Interviewer: What is the target?

Designer: It is a bacterial copper-binding protein folded as a four-helix bundle, and the binder is an antibody Fv.

Interviewer: And the site?

Designer: It is a mostly helical surface where small alanines lie among acidic side chains and arginines, with loop residues at its edges. The structures and the changes in binding all come from computer prediction, with no laboratory measurement behind them.

Interviewer: The target sequence is: MIDMSSNNDCPHCCRECIDICTLCAQAVARNSRNLAAICALCADICDWCAEQCGAHDHEHCRKCAEACRACAESCREMAA

The starting design is: VH: QVQLTESGPGLVAPSQSLSITCTVSGFLLAVYDIHWVRQPPGKGLEWLVVIKQLGRKDYNSALKSRLSISKDNSKSQVFLKMNSLQTDDTAMYYCARDSPMDYWGQGTTLTVSS VL: DIELTQSPATLSVTPGDSVSLSCRASQSVGYFLHWYQQKSHESPRLLIKYADTLVSGIPSRFSGSGSGTDFTLSINSVETEDFGMYFCQQEVGIPPTFGGGTKLEIK

Numbering runs sequentially along each chain rather than by an antibody scheme. Binder residues carry VH or VL, and unlabelled ones are the target's. What happens with VH L54Y + VL F32I?

Designer: Predicted affinity is far lower, and the mutant cannot be placed reliably on the target. Originally, VH L54 in CDR-H2 rests against A40, L41 and D44, while VL F32 in CDR-L1 covers A50, G54 and A65. Both mutations reshape a hydrophobic contact, and either could be responsible.

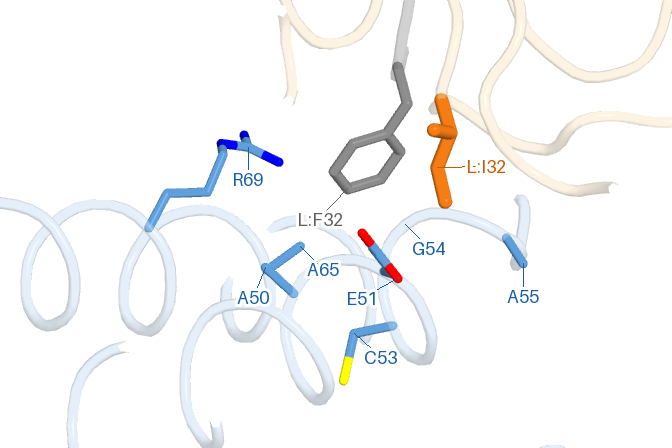
VL F32I is shown near A50, G54, A65 and R69, with the old side chain gray, the new one orange and target residues blue. Dashes in these pictures mark polar contacts in a single prediction; the description keeps to bonds found in a majority of the models.

Interviewer: What about VH A30I, in CDR-H1?

Designer: It is predicted to weaken binding greatly. The alanine only grazes A40, and the mutant yields no dependable model of the complex. A branched side chain may need more room than this spot offers.

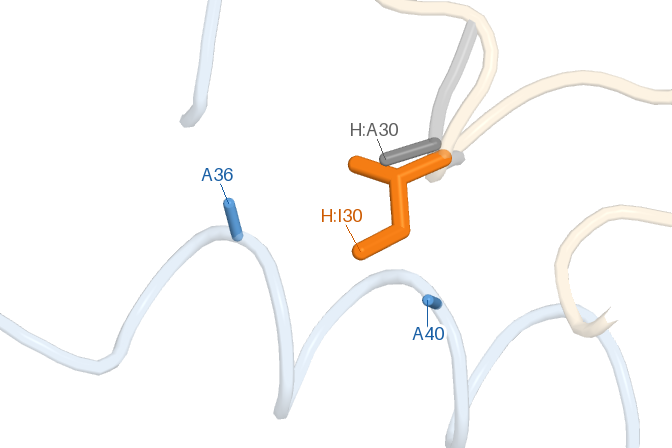
VH A30I is shown with target A36 and A40.

Interviewer: How does VH V31A + VL E91K fare?

Designer: It ranks far worse, with no trustworthy placement. VH V31 lies against A36, A40 and R76, and its backbone hydrogen-bonds to R76. VL E91, in CDR-L3, forms a salt bridge with R69. Alanine offers less surface and lysine could repel the arginine, but their effects cannot be separated.

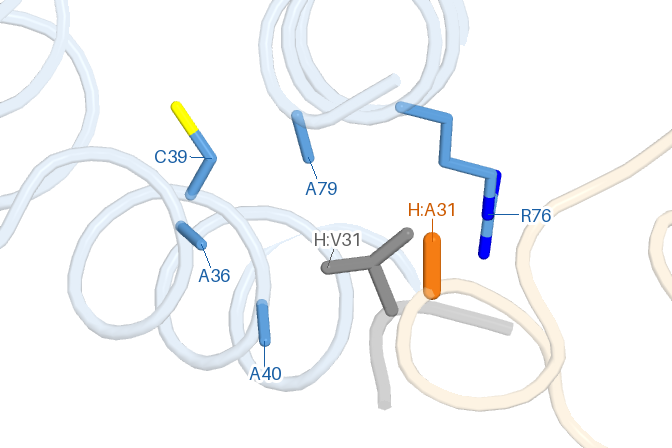
VH V31A is shown near target A36, A40 and R76.

Interviewer: And VL F32E?

Designer: This is predicted to be very harmful, and the binding arrangement becomes uncertain. A ring covering A50, G54 and A65 gives way to a carboxylate. I infer that nothing in this mutant makes up for the lost hydrophobic contact.

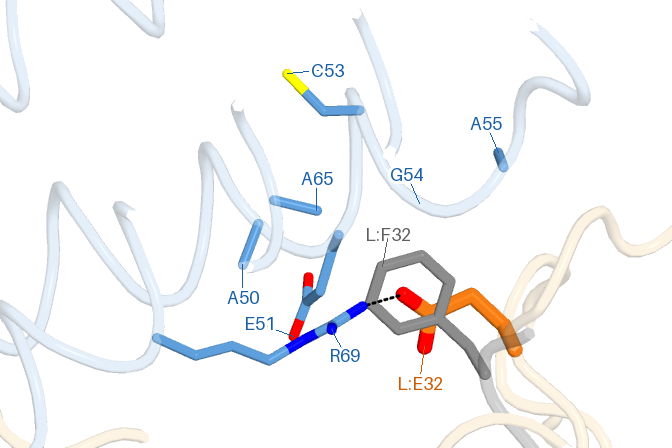
VL F32E is shown near target A50, G54, A65 and R69.

Interviewer: What does VH D33I + VH P100T do?

Designer: Predicted affinity is about the same, so the starting sequence remains the working design. VH D33 sits near the like-charged D47, and VH P100 in CDR-H3 brushes R69. Neither replacement makes a consistent contact.

VH Q53 gains contact with D44 and a hydrogen bond to D47. However, the salt bridge from VH K52 to D47 goes, as do the VH S99 backbone hydrogen bond to R69 and the VH V31 contact with A36. The gains and losses may cancel.

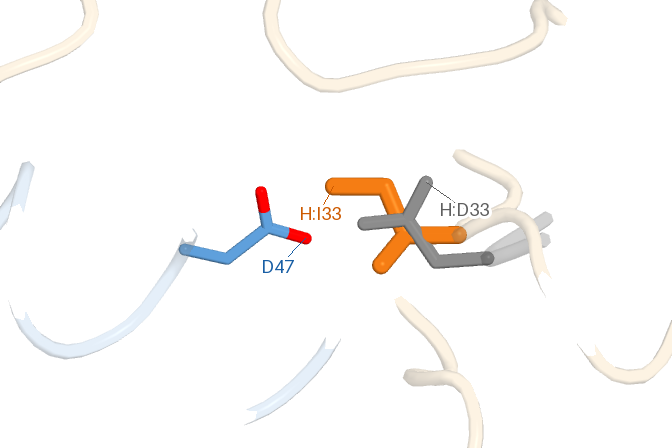
VH D33I is shown with target D47.

Interviewer: What is the prediction for VH L28Y?

Designer: Much weaker binding. This CDR-H1 leucine leans on A79 and A80 at the target's C-terminal end. Tyrosine leaves the complex poorly defined, perhaps because its long, rigid ring fits those alanines less well.

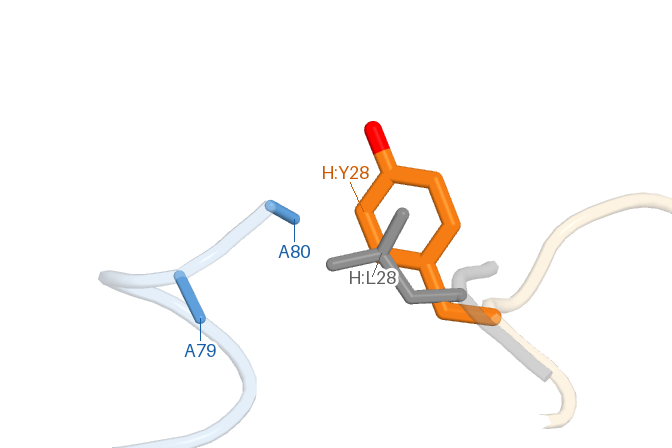
VH L28Y is shown with target A79 and A80.

Interviewer: How about VL Y50F, in CDR-L2?

Designer: That mutant ranks far worse and has no convincing bound structure. The tyrosine both lies against R69 and hydrogen-bonds to it. Phenylalanine lacks only the hydroxyl, which suggests that the hydrogen bond matters.

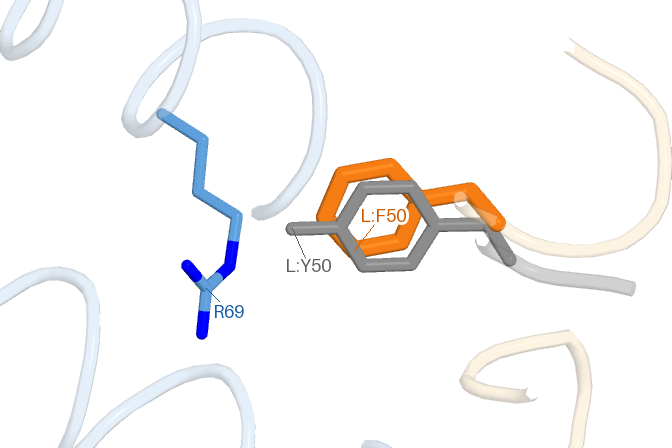
VL Y50F is shown with target R69.

Interviewer: And VH D98S, in CDR-H3?

Designer: Predicted affinity is lower. The aspartate forms a salt bridge with R76, whereas serine holds no lasting contact. VH S99 also loses its backbone hydrogen bond to R69, although VL F32 now touches that arginine. In this setting, serine seems to give up more than it returns.

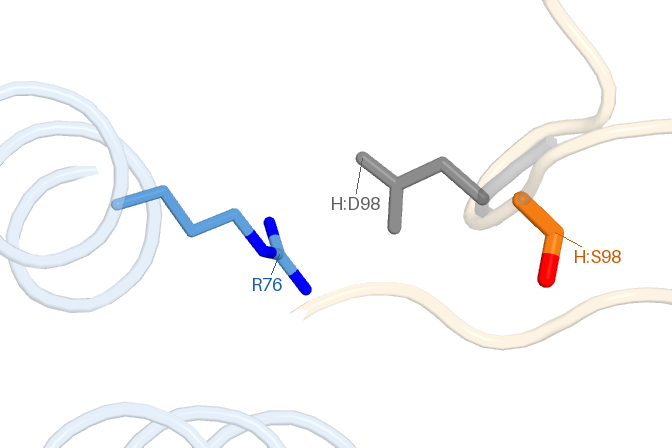
VH D98S is shown with target R76.

Interviewer: What comes of VL F32D?

Designer: It is predicted to weaken binding sharply, leaving no reliable placement. Like glutamate, aspartate removes the ring over A50, G54 and A65, apparently without compensation.

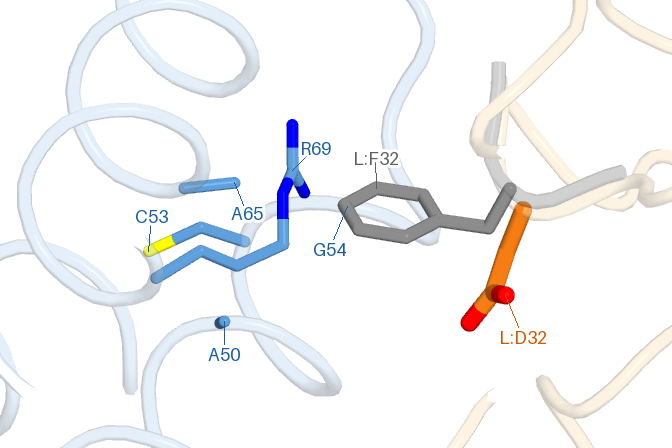
VL F32D is shown near target A50, G54, A65 and R69.

Interviewer: What about VH D33R + VL F32E?

Designer: Predicted affinity is higher, and this becomes the working design. VH R33 replaces a like-charge encounter with salt bridges to D47 and E51. VL E32 keeps contact with G54, gives up A50 and A65, and forms a salt bridge with R69.

Nearby, VH Q53 gains contact with D44 and a hydrogen bond to D47, while VH K52 loses its salt bridge. VH V31 trades A36 for C39 and loses its backbone hydrogen bond to R76.

VL F32E alone ranks far worse, so adding VH D33R turns the result around, plausibly by securing an arrangement in which the glutamate can pair with R69. No mutant shows what the arginine does alone.

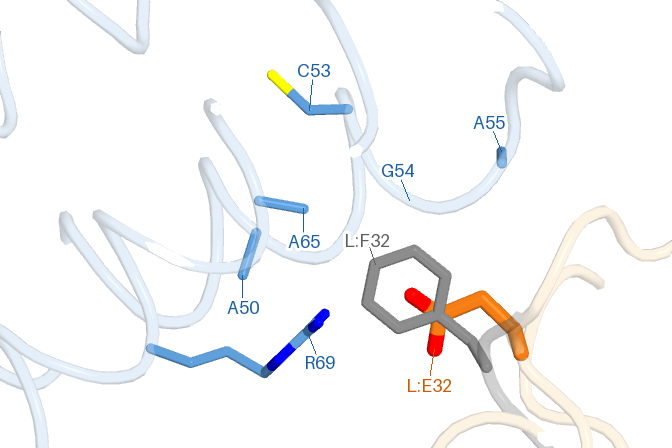
VL F32E, from the double mutant, is shown near target G54 and R69.

Interviewer: From that working design, what does VL Y31Q do?

Designer: It is predicted to be very harmful. The CDR-L1 tyrosine lies against R62, and with glutamine the complex cannot be modelled with confidence. Aromatic rings make good partners for arginine, and a flexible amide is probably a poor substitute.

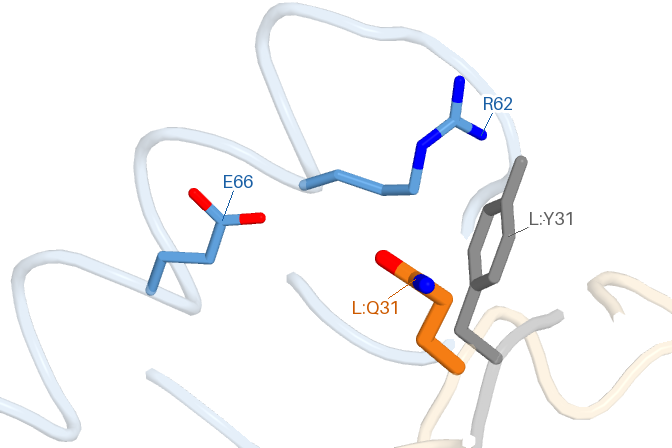
VL Y31Q is shown with target R62 and E66.

Interviewer: And VH A30N?

Designer: It ranks worse. Alanine grazes A40, and asparagine only skims A36 and A40. VH V31 gains contact with A79, VL Y31 reaches D57, and VH D98 is no longer near the like-charged E73. Those changes do not explain the drop, though both larger residues tried here fare worse than alanine.

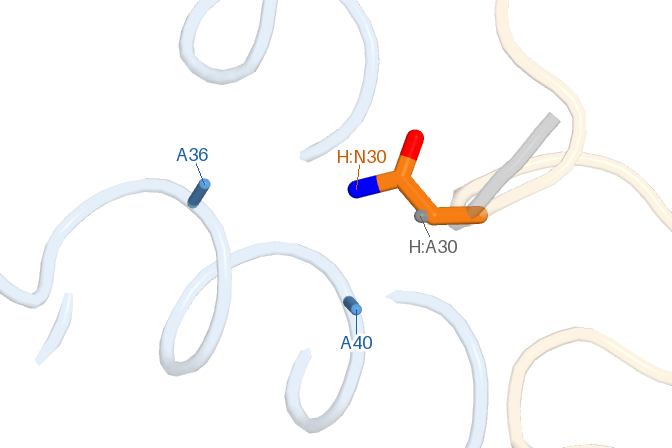
VH A30N is shown with target A36 and A40.

Interviewer: How does VH Y32F, in CDR-H1, compare?

Designer: It is predicted to be harmless but brings no clear gain, so the tyrosine stays. Either ring rests against R76, and VH D98 again loses its proximity to E73. This hydroxyl appears dispensable, unlike the hydrogen-bonding one on VL Y50.

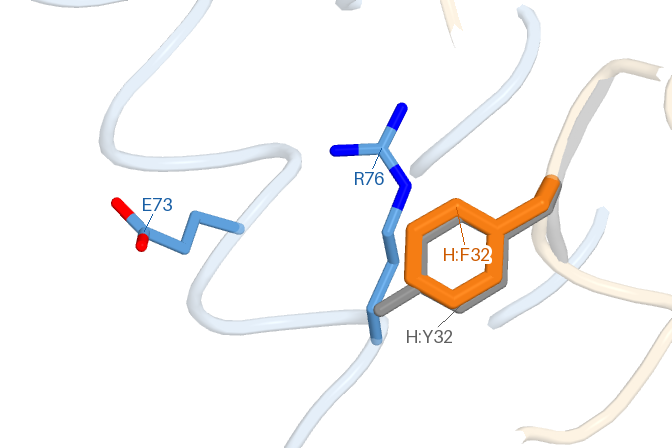
VH Y32F is shown with target E73 and R76.

Interviewer: What happens with VH V31Y?

Designer: Predicted affinity is far lower. Tyrosine keeps the valine's contacts with C39, A40 and R76 and adds A79, while VH L28 loses A79 and VH D98 is no longer close to E73. The ring may crowd out the leucine, although the contacts hardly account for so large a fall.

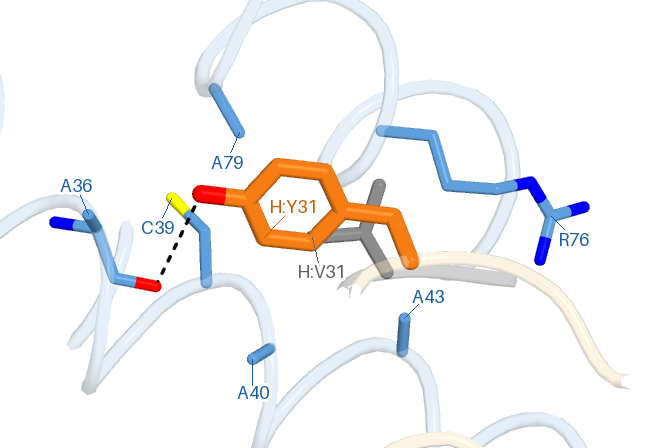
VH V31Y is shown near target C39, A40, R76 and A79.

Interviewer: And VH V31K?

Designer: It ranks far worse, with no dependable bound structure. Lysine would bring a long, positive side chain to the valine's place beside C39, A40 and R76. Both size and repulsion from the arginine could count against it.

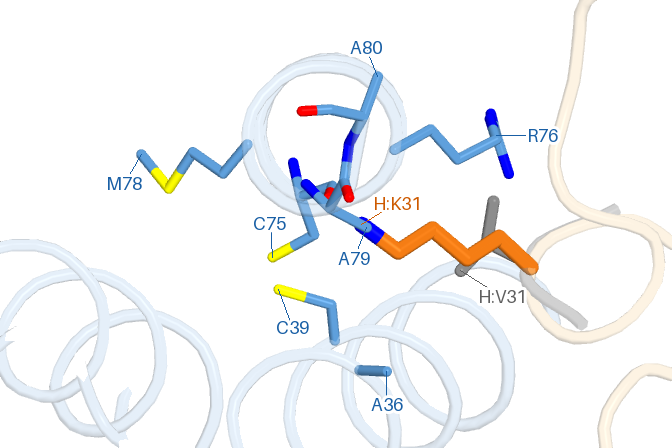
VH V31K is shown laid onto the earlier design's pose, near target C39, R76 and A79.

Interviewer: What does VH D98N do?

Designer: It is predicted to strengthen binding and joins the working design. By now the aspartate pairs with R76 but also lies near the negative D47 and E73. Asparagine only brushes R76, and VH Q53 gains a hydrogen bond to the backbone of A43.

Shedding the repulsion may outweigh losing the salt bridge. Serine also removes the charge yet ranks worse, so either asparagine's similarity in shape to aspartate matters, or the intervening VH D33R + VL F32E changes what this position needs.

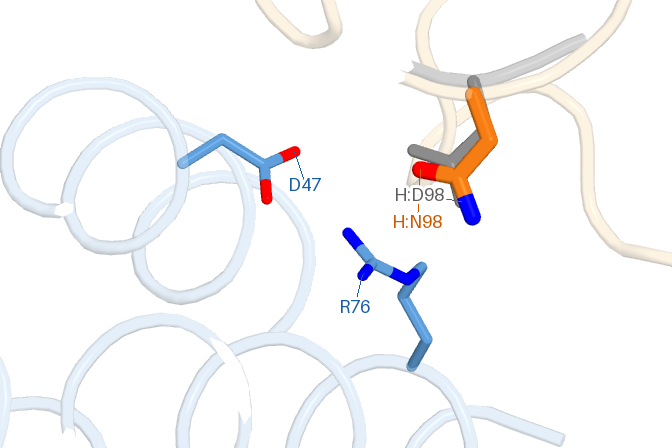
VH D98N is shown with target D47 and R76.

Interviewer: What about VL G30V, in CDR-L1?

Designer: It is predicted to be helpful, and the working design takes it on. Glycine makes only glancing contact with G54, H56 and D57. Valine settles against A55, H56 and D57, where a helix runs into a loop. VL D52 loses a salt bridge with R62 and VL V92 loses contact with A55, but filling this space seems worth the cost.

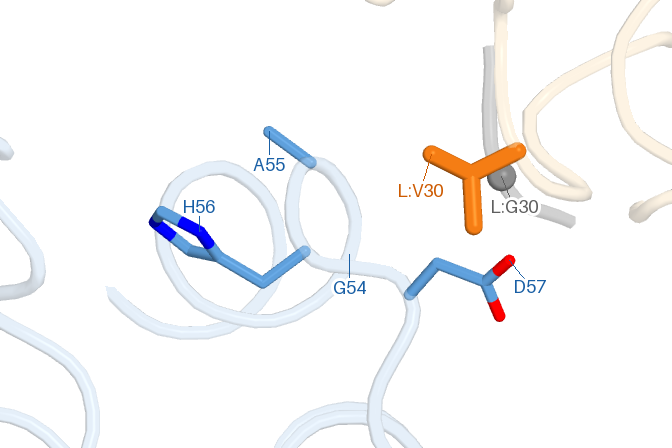
VL G30V is shown with target G54, A55, H56 and D57.

Interviewer: Which design is best overall?

Designer: The one carrying VH D33R + VH D98N + VL G30V + VL F32E. It ranks far better than the start, and its interface is predicted with confidence.

Its sequence is: VH: QVQLTESGPGLVAPSQSLSITCTVSGFLLAVYRIHWVRQPPGKGLEWLVVIKQLGRKDYNSALKSRLSISKDNSKSQVFLKMNSLQTDDTAMYYCARNSPMDYWGQGTTLTVSS VL: DIELTQSPATLSVTPGDSVSLSCRASQSVVYELHWYQQKSHESPRLLIKYADTLVSGIPSRFSGSGSGTDFTLSINSVETEDFGMYFCQQEVGIPPTFGGGTKLEIK

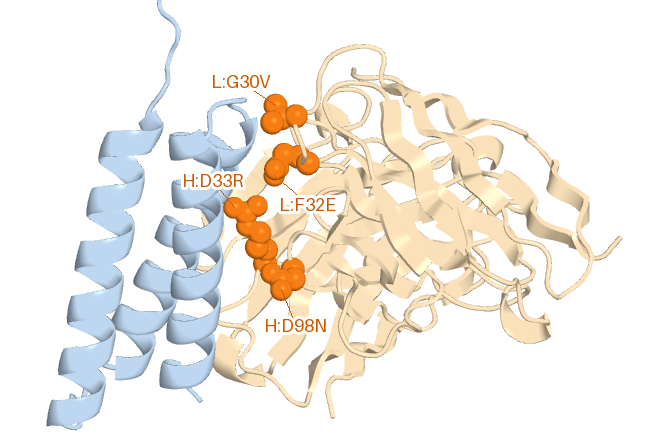
The final complex is shown with the target pale blue, the binder pale orange and side chains that differ from the start as orange spheres.

Interviewer: So what does this target want from a binder?

Designer: The predictions favor complementary partners for its charged side chains. On the acidic stretch, VH R33 pairs with E51 and VH R56 with D44, while VH Q53 hydrogen-bonds to D47 and the backbone of A43. Neutral asparagine is preferred at VH 98 in this setting.

The target's arginines meet aromatic rings: VL Y31 at R62, tyrosine or phenylalanine at VH 32 for R76, and VL Y50, hydroxyl included, at R69. VL E32 also pairs with R69, but is favored only alongside VH R33.

Around the alanines, the predictions favor aliphatic side chains: VH L28 at A79, VH V31 at C39 and A40, VH L54 at A40 and L41, and VL V30 at A55 and the adjoining loop. They argue against enlarging VH A30, putting tyrosine at VH 28, tyrosine or lysine at VH 31, serine at VH 98 or glutamine at VL 31, and making VL 32 acidic on its own.